Designing a minibinder against a putative glucuronosyltransferase

Our target is a putative glucuronosyltransferase from Enterobacterales, or possibly one domain of it: MNKKPLVSVYIPTHNRAELLSNAVKSVINQTYKNIEIIICNDGSGDNTDDVVNKLQKEYKDIPFVYLKNDSPMGACFSRNRCIAAASGYYLTGLDDDDYFLPNRIESLIKVCNERKIDLVCSNLIFKDGNKLKRGKNNSGVITSIDMGYENLVGNQLLTRLSYFEDVGGFDTNFPAWQDYDLWYRIIMKFGPCIKTNEATYVMDVENDRKRISTSSKAHIGYRSFIEKHSETLNEEMKSSLFIRDLINRNKKIPLKTLLSSGRKVASFKHNMRLCFPVVNSIAAFVREIKK

We begin with this minibinder of 89 residues: MDNYERLRRFILRNRAAARRRLRATRDADDRALYRRQIALFTLSLRVIAELGRDFVDEAEFSMIDDVEYGPWEYGDAINDKIYGDGGYD

Folding the sequences together gives this model.
């Protein structure tokens, strides 16, 4: 096996040229050099074309594949176009408002080589303006059974391009939960996956205000996931995902649901969070408990 | 004092405060908010009683780290990024 195989990184974008530039530069600046960059411009009306052309001219030694949709078709459609155009042995994604730390691809490929496994993901760093905060450390082996209880991969998986193709890519019928659906299908067939100890993906949480308005999409995504995967999800998994849907929609978790679940602590924390509509009130609660 | 008793007292104090605020206001939106808070605090008391002192004392009820994936103050944003529409809109 080639220890340094080609890795394709796909980046869908729509009307976010400045953010896109930062995302692309984070891939260009990886310590791992055998990379292909695939950008799908989803019908942008801003200067996205100019930004991509400038980056291609400035960084001539890096393979670029630049795709453009005639009109906005959505992120899943755009990601599937990137998958179809990719040539790498491995494939992974990057959202145009996020970025990689310099050692991300190298660290993930090292795990693939050392552990002789082709499915890896990382923990997260969260960016809020100038602030960076490390996410929860959930490193370890993720089995296909584990994936029935929660999206343990998170937002990005690095795996074989052939695995994305084999399961048919993103299901564009999912208005939400589309990442989880894809990771679930891939890991069910080709798992296990390893979540690395290092946090090498920086997720931007500053631009979240519009997301509150998508609560109906989240519920439809949940129902679609349960219906699609009903034969592989047992009752405990379905109970866990029911709670996830309530959490995602900021709904109260009823007593019976909480007590019968494997997510008792998370459910309690969520209900307490609902008691405090501003984040500073929860911070005061946490300070009081620590005294 | 153990974690169970610290948590119970915290919830009771906040429920009592919500009850006082409910009695002190005539604003319909405020009254609806305070009623909802009282109900949620009452539910939370039932939860820790049903889970039991030993479970609550041994469980990690810290709110400092992670509402599941990351810092609690970013919970909505994180959930939308991981489970949302996967888009840029």
């Amino acid at each position: 096996m080639n220890k340094k195989p080609l890795v394709s990184v796909y980046i869908p974008t729509h009307n976010r040229a400045e953010l896109l530039s930062n995302a692309v530069k984070s891939v260009i600046n990886q310590t791992y050099k055998n990379i292909e960059i695939i950008i799908c411009n989803d019908g942008s009306g801003d200067n996205t074309d100019d930004v991509v052309n400038k980056l291609q001219k400035e960084y001539k030694d890096i393979p670029f594949v630049y795709l453009k949709n005639d009109s906005p078709m959505g992120a899943c459609f755009s990601r599937n176009r990137c998958i179809a155009a990719a040539s790498g042995y491995y494939l992974t994604g990057l959202d145009d408002d996020d970025y990689f730390l310099p050692n991300r691809i190298e660290s993930l490929i090292k795990v693939c080589n050392e552990r002789k496994i082709d499915l890896v993901c990382s923990n997260l760093i969260f960016k809020d303006g100038n602030k960076l905060k490390r996410g929860k450390n959930n490193s370890g082996v993720i089995t296909s059974i584990d994936m029935g209880y929660e999206n343990l991969v998170g937002n990005q998986l690095l795996t074989r391009l052939s695995y994305f193709e084999d399961v048919g890519g993103f299901d564009t019928n999912f208005p939400a939960w589309q990442d989880y659906d894809l990771w679930y299908r891939i890991i069910m067939k080709f798992g296990p996956c390893i979540k690395t100890n290092e946090a090498t993906y920086v997720m931007d949480v500053e631009n979240d205000r519009k997301r509150i308005s998508t609560s109906s999409k989240a519920h439809i995504g949940y129902r679609s996931f349960i219906e699609k995967h009903s034969e592989t999800l047992n009752e405990e998994m379905k109970s866990s995902l029911f709670i996830r849907d309530l959490i995602n929609r900021n709904k109260k978790i009823p007593l019976k649901t909480l007590l019968s679940s494997g997510r008792k602590v998370a459910s309690f924390k969520h209900n307490m969070r609902l008691c405090f509509p501003v984040v500073n009130s929860i911070a005061a609660f946490v300070r009081e408990i620590k005294k | 004092m153990d974690n169970y008793e610290r948590l119970r007292r915290f919830i009771l104090r906040n429920r009592a405060a919500a009850r006082r605020r409910l009695r002190a206001t005539r604003d319909a939106d405020d009254r609806a908010l305070y009623r909802r808070q009282i109900a949620l605090f009452t539910l939370s008391l039932r939860v820790i009683a049903e889970l039991g002192r030993d479970f609550v004392d041994e469980a990690e009820f810290s709110m400092i780290d992670d509402v599941e994936y990351g810092p609690w103050e970013y919970g909505d944003a994180i959930n939308d990024k991981i489970y949302g529409d996967g888009g840029y809109d």

The site has two parts. Near the target's C-terminus, a mostly helical surface presents Leu255, Phe268, Met272, Phe276 and Phe285, with lysines around them, and the binder's first three helices lie against it. The binder's fourth helix and its flanking loops reach a more polar region, where binder Tyr74 meets target Phe126 and Asp128, binder Tyr83 meets target Trp177, and binder Tyr88 meets target His14 and Asp42.

Every structure and binding outcome here is a computed prediction, not a measurement. Each mutant carries one or more replacements in the best binder so far, which we call the incumbent.

1. We start with Leu43Phe, Ser62Pro and Glu73Asp, which bring a large predicted loss. In the incumbent, Leu43 rests against target Lys252 and Leu255, Glu73 pairs with target Lys133, and Ser62 has no lasting partner. The mutant cannot be placed reliably, so we have no new contacts to inspect. Proline may disrupt the third helix, but we cannot separate the three replacements. We keep the starting design.

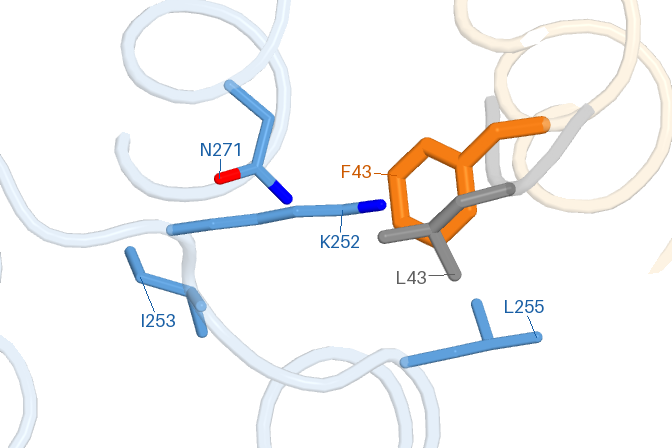
Leu43Phe beside target Lys252 and Leu255, with the old side chain in gray, the new one in orange and target residues in blue. These views use one predicted model apiece and draw its polar contacts as dashes; the description keeps to bonds found in a majority of the models.

2. Ala28Arg, Ala39Glu and Asp85Asn are together predicted to be advantageous. Position 28 stays clear of the target. Glu39 makes a salt bridge to target Lys252, where alanine had no stable contact. Asn85 gives up the aspartate's bridge to target Lys217 and only grazes its surroundings. The new charge pair is a plausible source of the gain, though it is not tested alone. All three replacements go forward.

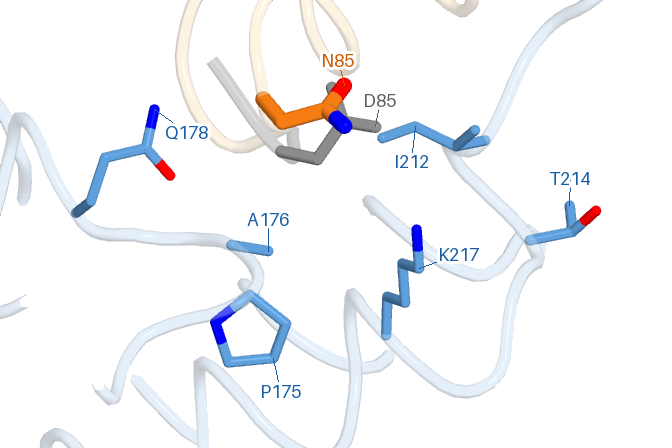
Asp85Asn near target Pro175, Gln178, Ile212 and Lys217.

3. Glu60Val, on its own, gives a predicted gain. The glutamate, in the third helix, has no steady partner, whereas valine settles against target Phe285. Binder Arg6 also reaches Phe285, binder Ala59 meets target Phe268, and binder Ser62 hydrogen-bonds to target Lys269, although some other contacts lapse. A nonpolar side chain probably suits this oily surface better than a carboxylate does. Val60 joins the incumbent.

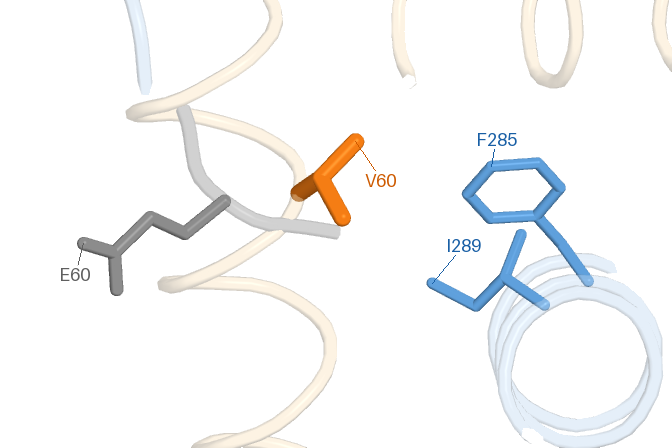
Glu60Val with target Phe285 and Ile289.

4. Next is Asp65Glu, which is predicted to be tolerated. Either acid reaches from the third helix to form a salt bridge with target Lys136. The longer glutamate also lies along the lysine, but that apparently adds little to an existing charge pair. The incumbent stays.

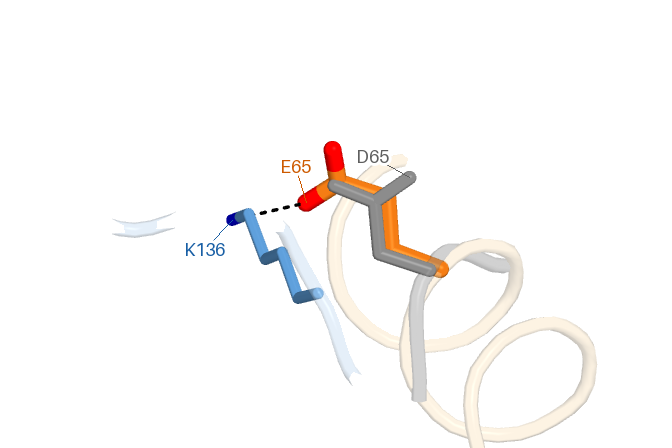
Asp65Glu beside target Lys136.

5. With Asp76Pro, the prediction is essentially unchanged. The aspartate's salt bridge to target Arg273 gives way to simple contact between the proline ring and that arginine. The bridge therefore seems dispensable, and proline may fit because this is the first turn of the fourth helix, where a backbone NH is less needed. We retain Asp76.

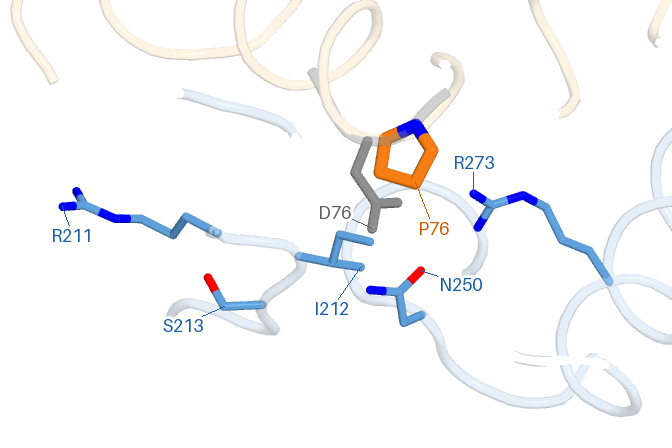
Asp76Pro among target Arg211, Asn250 and Arg273.

6. Val67Met is predicted to be neutral. Both side chains, late in the third helix, touch target Ile282, Ala283 and Val286, and the backbone hydrogen bond to target Lys133 survives. The longer hydrophobic chain finds no new partner, and we keep valine.

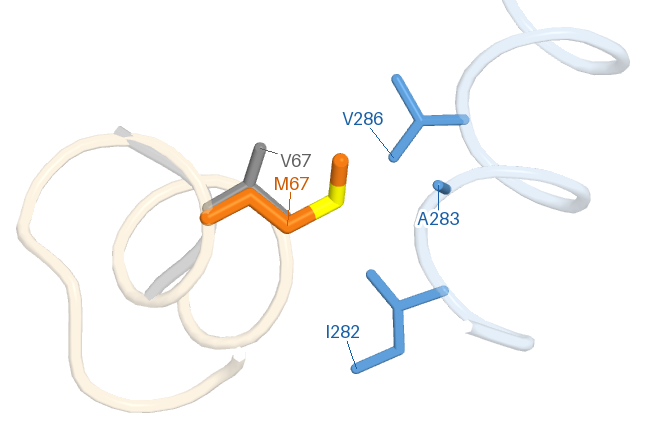
Val67Met against target Ile282, Ala283 and Val286.

7. Phe55Pro, Asp66Glu and Tyr74Glu are predicted to be severely damaging. Phe55 covers target Lys264, Val265 and Phe268, and proline holds none of them. Tyr74 lies against target Phe126, Asp128 and Val205, while glutamate instead pairs with target Arg244. Glu66 keeps the bridge to target Lys269 and adds one to Arg273. New salt bridges apparently cannot make up for the lost aromatic packing, though the blame cannot be assigned to one position. The incumbent stands.

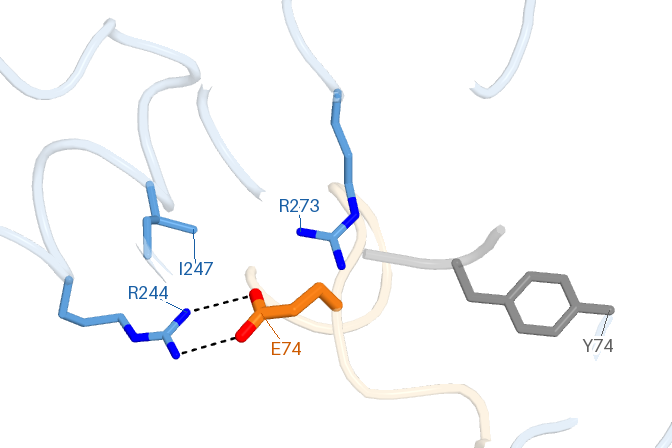
Tyr74Glu, with the old binder laid onto the new pose, near target Arg244, Ile247 and Arg273.

8. For Trp72Asp we see neither a predicted gain nor a loss. This loop tryptophan spreads over target Arg273, Asn280 and Ile282. Aspartate engages the same neighbours differently, forming a salt bridge with Arg273 and hydrogen bonds with Asn280 while still touching Ile282. Polar interactions seem to compensate for the ring here. Trp72 remains.

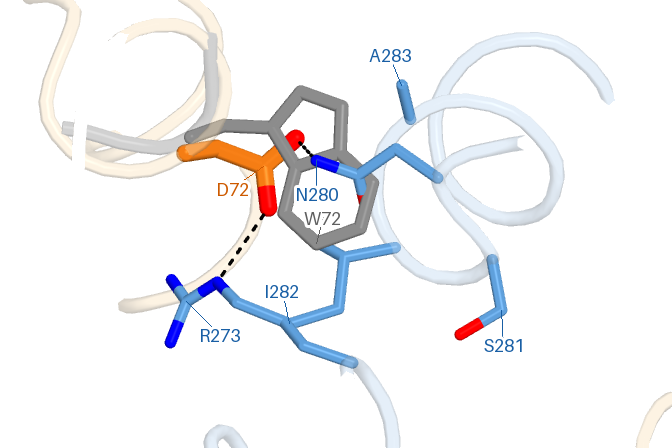
Trp72Asp with target Arg273, Asn280 and Ile282.

9. Val60Trp with Ser62Tyr produces a predicted loss. Position 60 shifts from target Phe285 to Ile289, and position 62 trades its hydrogen bond to target Lys269 for contact with Val265. Binder Arg6 also leaves Phe285, and the backbone of binder Val67 releases target Lys133. Two bulky rings may unseat the third helix, although either could be responsible alone. We keep Val60 and Ser62.

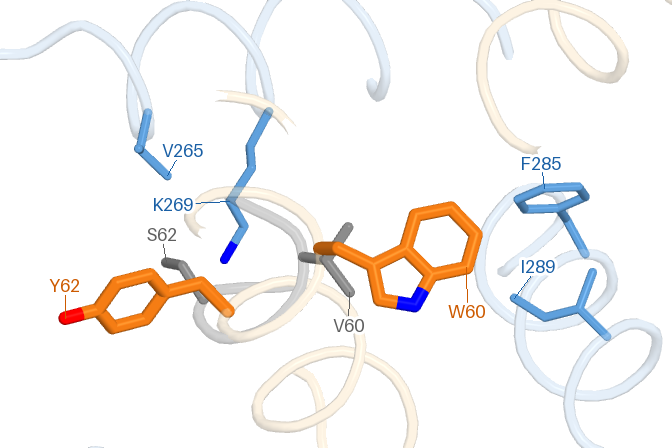
Ser62Tyr and Val60Trp with target Val265, Lys269, Phe285 and Ile289.

10. The pair Leu40Ser and Asp89Asn is predicted to be tolerated. Leu40, in the second helix, nestles among target Lys252, Asn271, Leu274 and Cys275, whereas serine only brushes Lys252 and Cys275. The binder's last residue makes marginal contact in either form. Packing is lost without an evident cost, which the contacts do not explain. Neither replacement is kept.

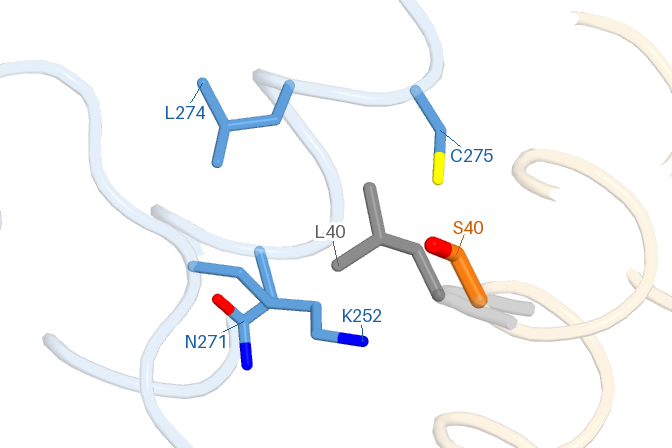
Leu40Ser among target Lys252, Asn271, Leu274 and Cys275.

11. Arg36Leu and Pro71Glu yield a predicted gain. Arg36 hydrogen-bonds to the backbone of target Asn250, and leucine makes no lasting contact. In the loop, Glu71 forms a salt bridge with target Lys136 where proline had no partner, and binder Asp66 now pairs with that lysine too. Gathering acids around Lys136 may be what helps, but a contribution from Leu36 is possible. This mutant becomes the incumbent.

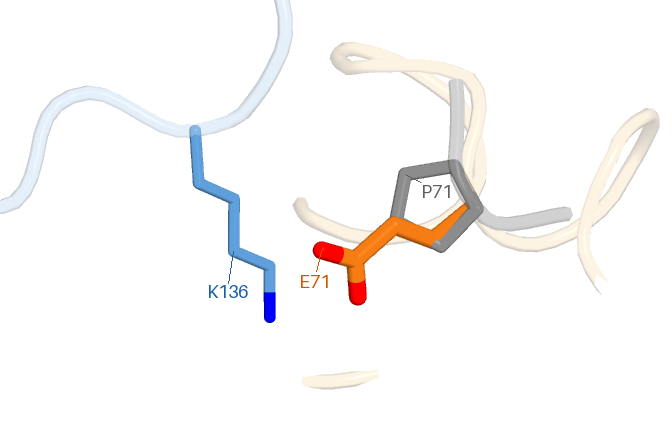
Pro71Glu beside target Lys136.

12. Now take Phe10Leu, Leu40Tyr and Val67Arg, a combination predicted to be damaging. In the first helix, Leu10 keeps target Phe276 and Phe285 but misses Met272 and Ile282, which the phenylalanine reaches. Tyr40 retains the leucine's partners except target Asn271. Arg67 still touches target Val286 and adds Ala283 and a backbone bond to Lys133, but it brings charge to a nonpolar patch. Thinner packing at position 10 is one plausible cause among several. We discard all three.

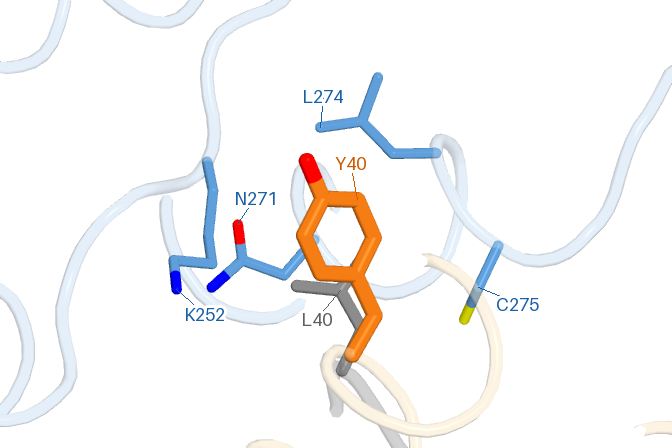
Leu40Tyr among target Lys252, Asn271, Leu274 and Cys275.

13. Arg46Gln, Val47Thr and Asn85Asp leave the prediction about level. Gln46 still meets target Leu255, and Thr47, shaped much like valine, still meets target Leu258 and Phe268. Asp85 restores the salt bridge to target Lys217 with no net benefit, suggesting that the choice between acid and amide matters little here. The incumbent is unchanged.

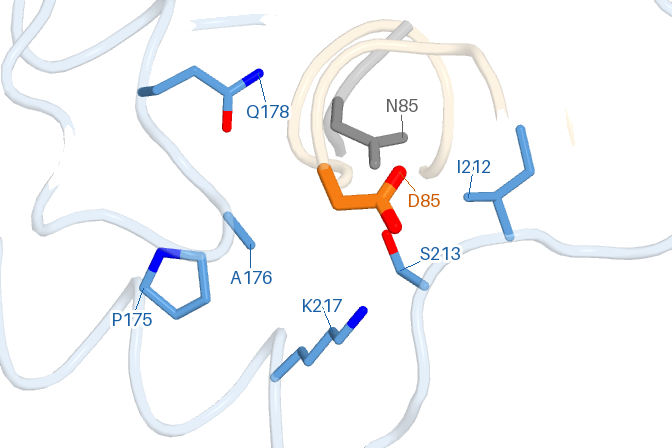
Asn85Asp near target Pro175, Gln178, Ile212 and Lys217.

14. Leu51Glu is predicted to be tolerated. From the end of the second helix, both residues lie against target Leu259 and Lys264, and glutamate adds a salt bridge to the lysine. That pairing may just offset the loss of hydrophobic surface. We stay with leucine.

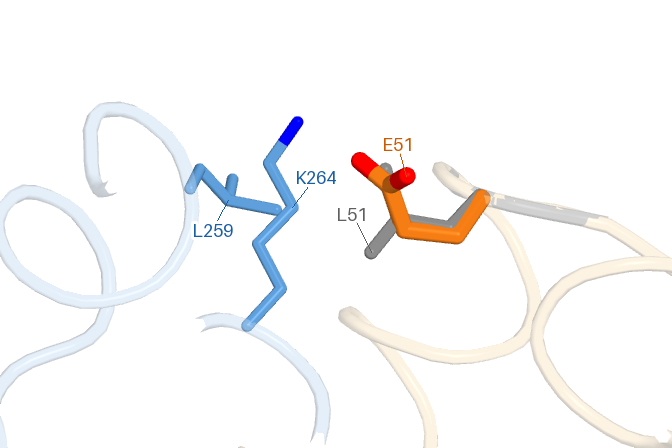
Leu51Glu with target Leu259 and Lys264.

15. A large predicted loss follows from Asn3Glu, Ile48Tyr and Leu51Ile. Glu3 comes to rest on target Ile289, which asparagine only skims, and Ile51 keeps the leucine's partners. Ile48, however, contacts target Phe268, while tyrosine finds no stable hold, and binder Phe10 loses target Met272. We might infer that the larger ring fits poorly and disturbs nearby packing, but no mutant isolates it. The incumbent holds.

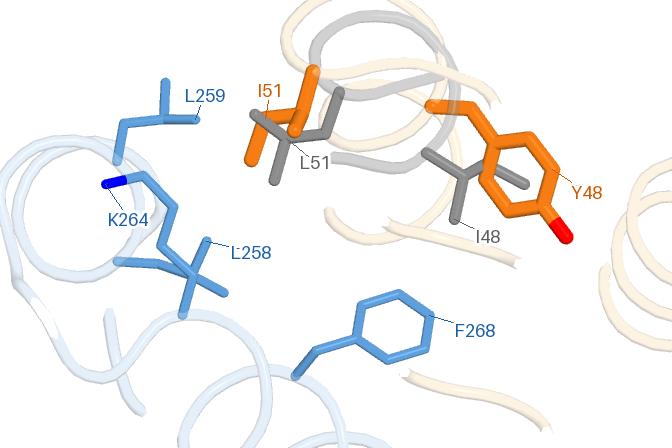
Leu51Ile and Ile48Tyr with target Leu258, Leu259, Lys264 and Phe268.

16. Val60Leu and Asp65Leu are together predicted to be neutral. Val60, which in this incumbent touches target Ile289, gives way to a leucine touching Phe285 on the same hydrophobic face. Position 65 scarcely reaches target Lys136 either way. This fits a preference at 60 for a modest aliphatic side chain. Neither replacement goes forward.

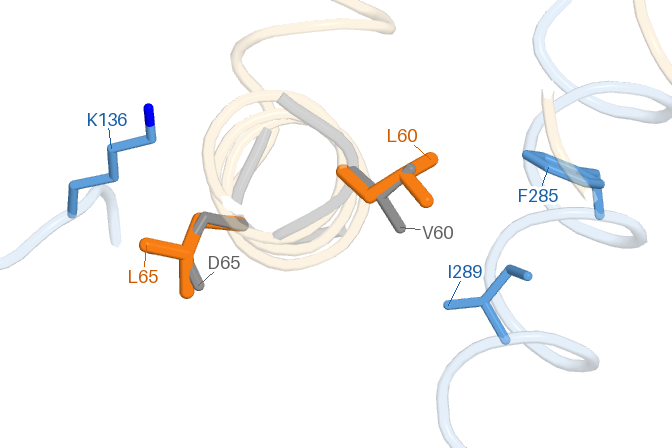
Val60Leu and Asp65Leu with target Lys136, Phe285 and Ile289.

17. The mutant carrying Arg46Glu, Glu50Ile and Gly75Ala is predicted to be tolerated. Position 46 stays on target Leu255 despite its reversed charge, and position 50 stays on target Leu259 despite losing its charge. Alanine at 75 firms up a glancing contact with target Arg273. The two leucine contacts seem undemanding about side-chain chemistry, and we keep the incumbent.

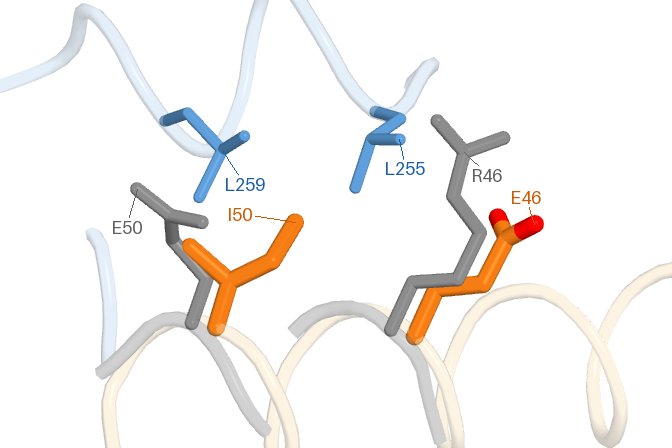
Glu50Ile and Arg46Glu with target Leu255 and Leu259.

The best design overall is mutant 11, a large predicted gain over the start. It carries Ala28Arg, Arg36Leu, Ala39Glu, Glu60Val, Pro71Glu and Asp85Asn, and its interface is modelled with confidence.

Here is its sequence: MDNYERLRRFILRNRAAARRRLRATRDRDDRALYRLQIELFTLSLRVIAELGRDFVDEAVFSMIDDVEYGEWEYGDAINDKIYGNGGYD

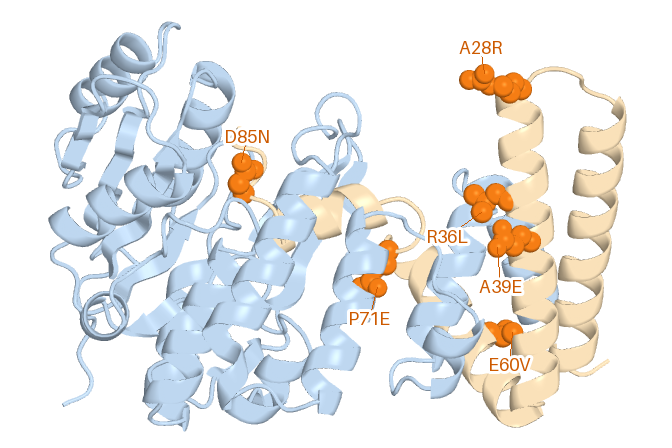
The whole final complex, with the target in pale blue, the binder in pale orange and side chains that differ from the start as orange spheres.

So what does this target want? The predictions favor a hydrophobic binder face, with Phe10, Ile48 and Phe55 covering the surface around target Phe268, Met272 and Phe285. They favor valine or leucine at binder position 60, where exchanging glutamate for valine is the only gain traced to a single replacement. They also favor designs with acids at binder positions 39 and 71, opposite target Lys252 and Lys136, although both arrive alongside other changes.

In the polar region, binder Tyr74, Tyr83 and Tyr88 combine ring packing with hydrogen bonds, and binder Lys81 pairs with target Asp95, Asp97 and Asp98. Positions 81, 83 and 88 are never varied, so their importance rests on modelled contacts alone. Binder positions 46, 50, 65, 72 and 76 appear to allow quite different side chains.

The predictions disfavor combinations that put proline in the third helix, add bulky rings at 48 or at 60 and 62, or remove the aromatics at 10, 55 and 74. An extra salt bridge does not by itself assure a predicted gain: the favored designs keep the hydrophobic face intact and pair charges around its edge.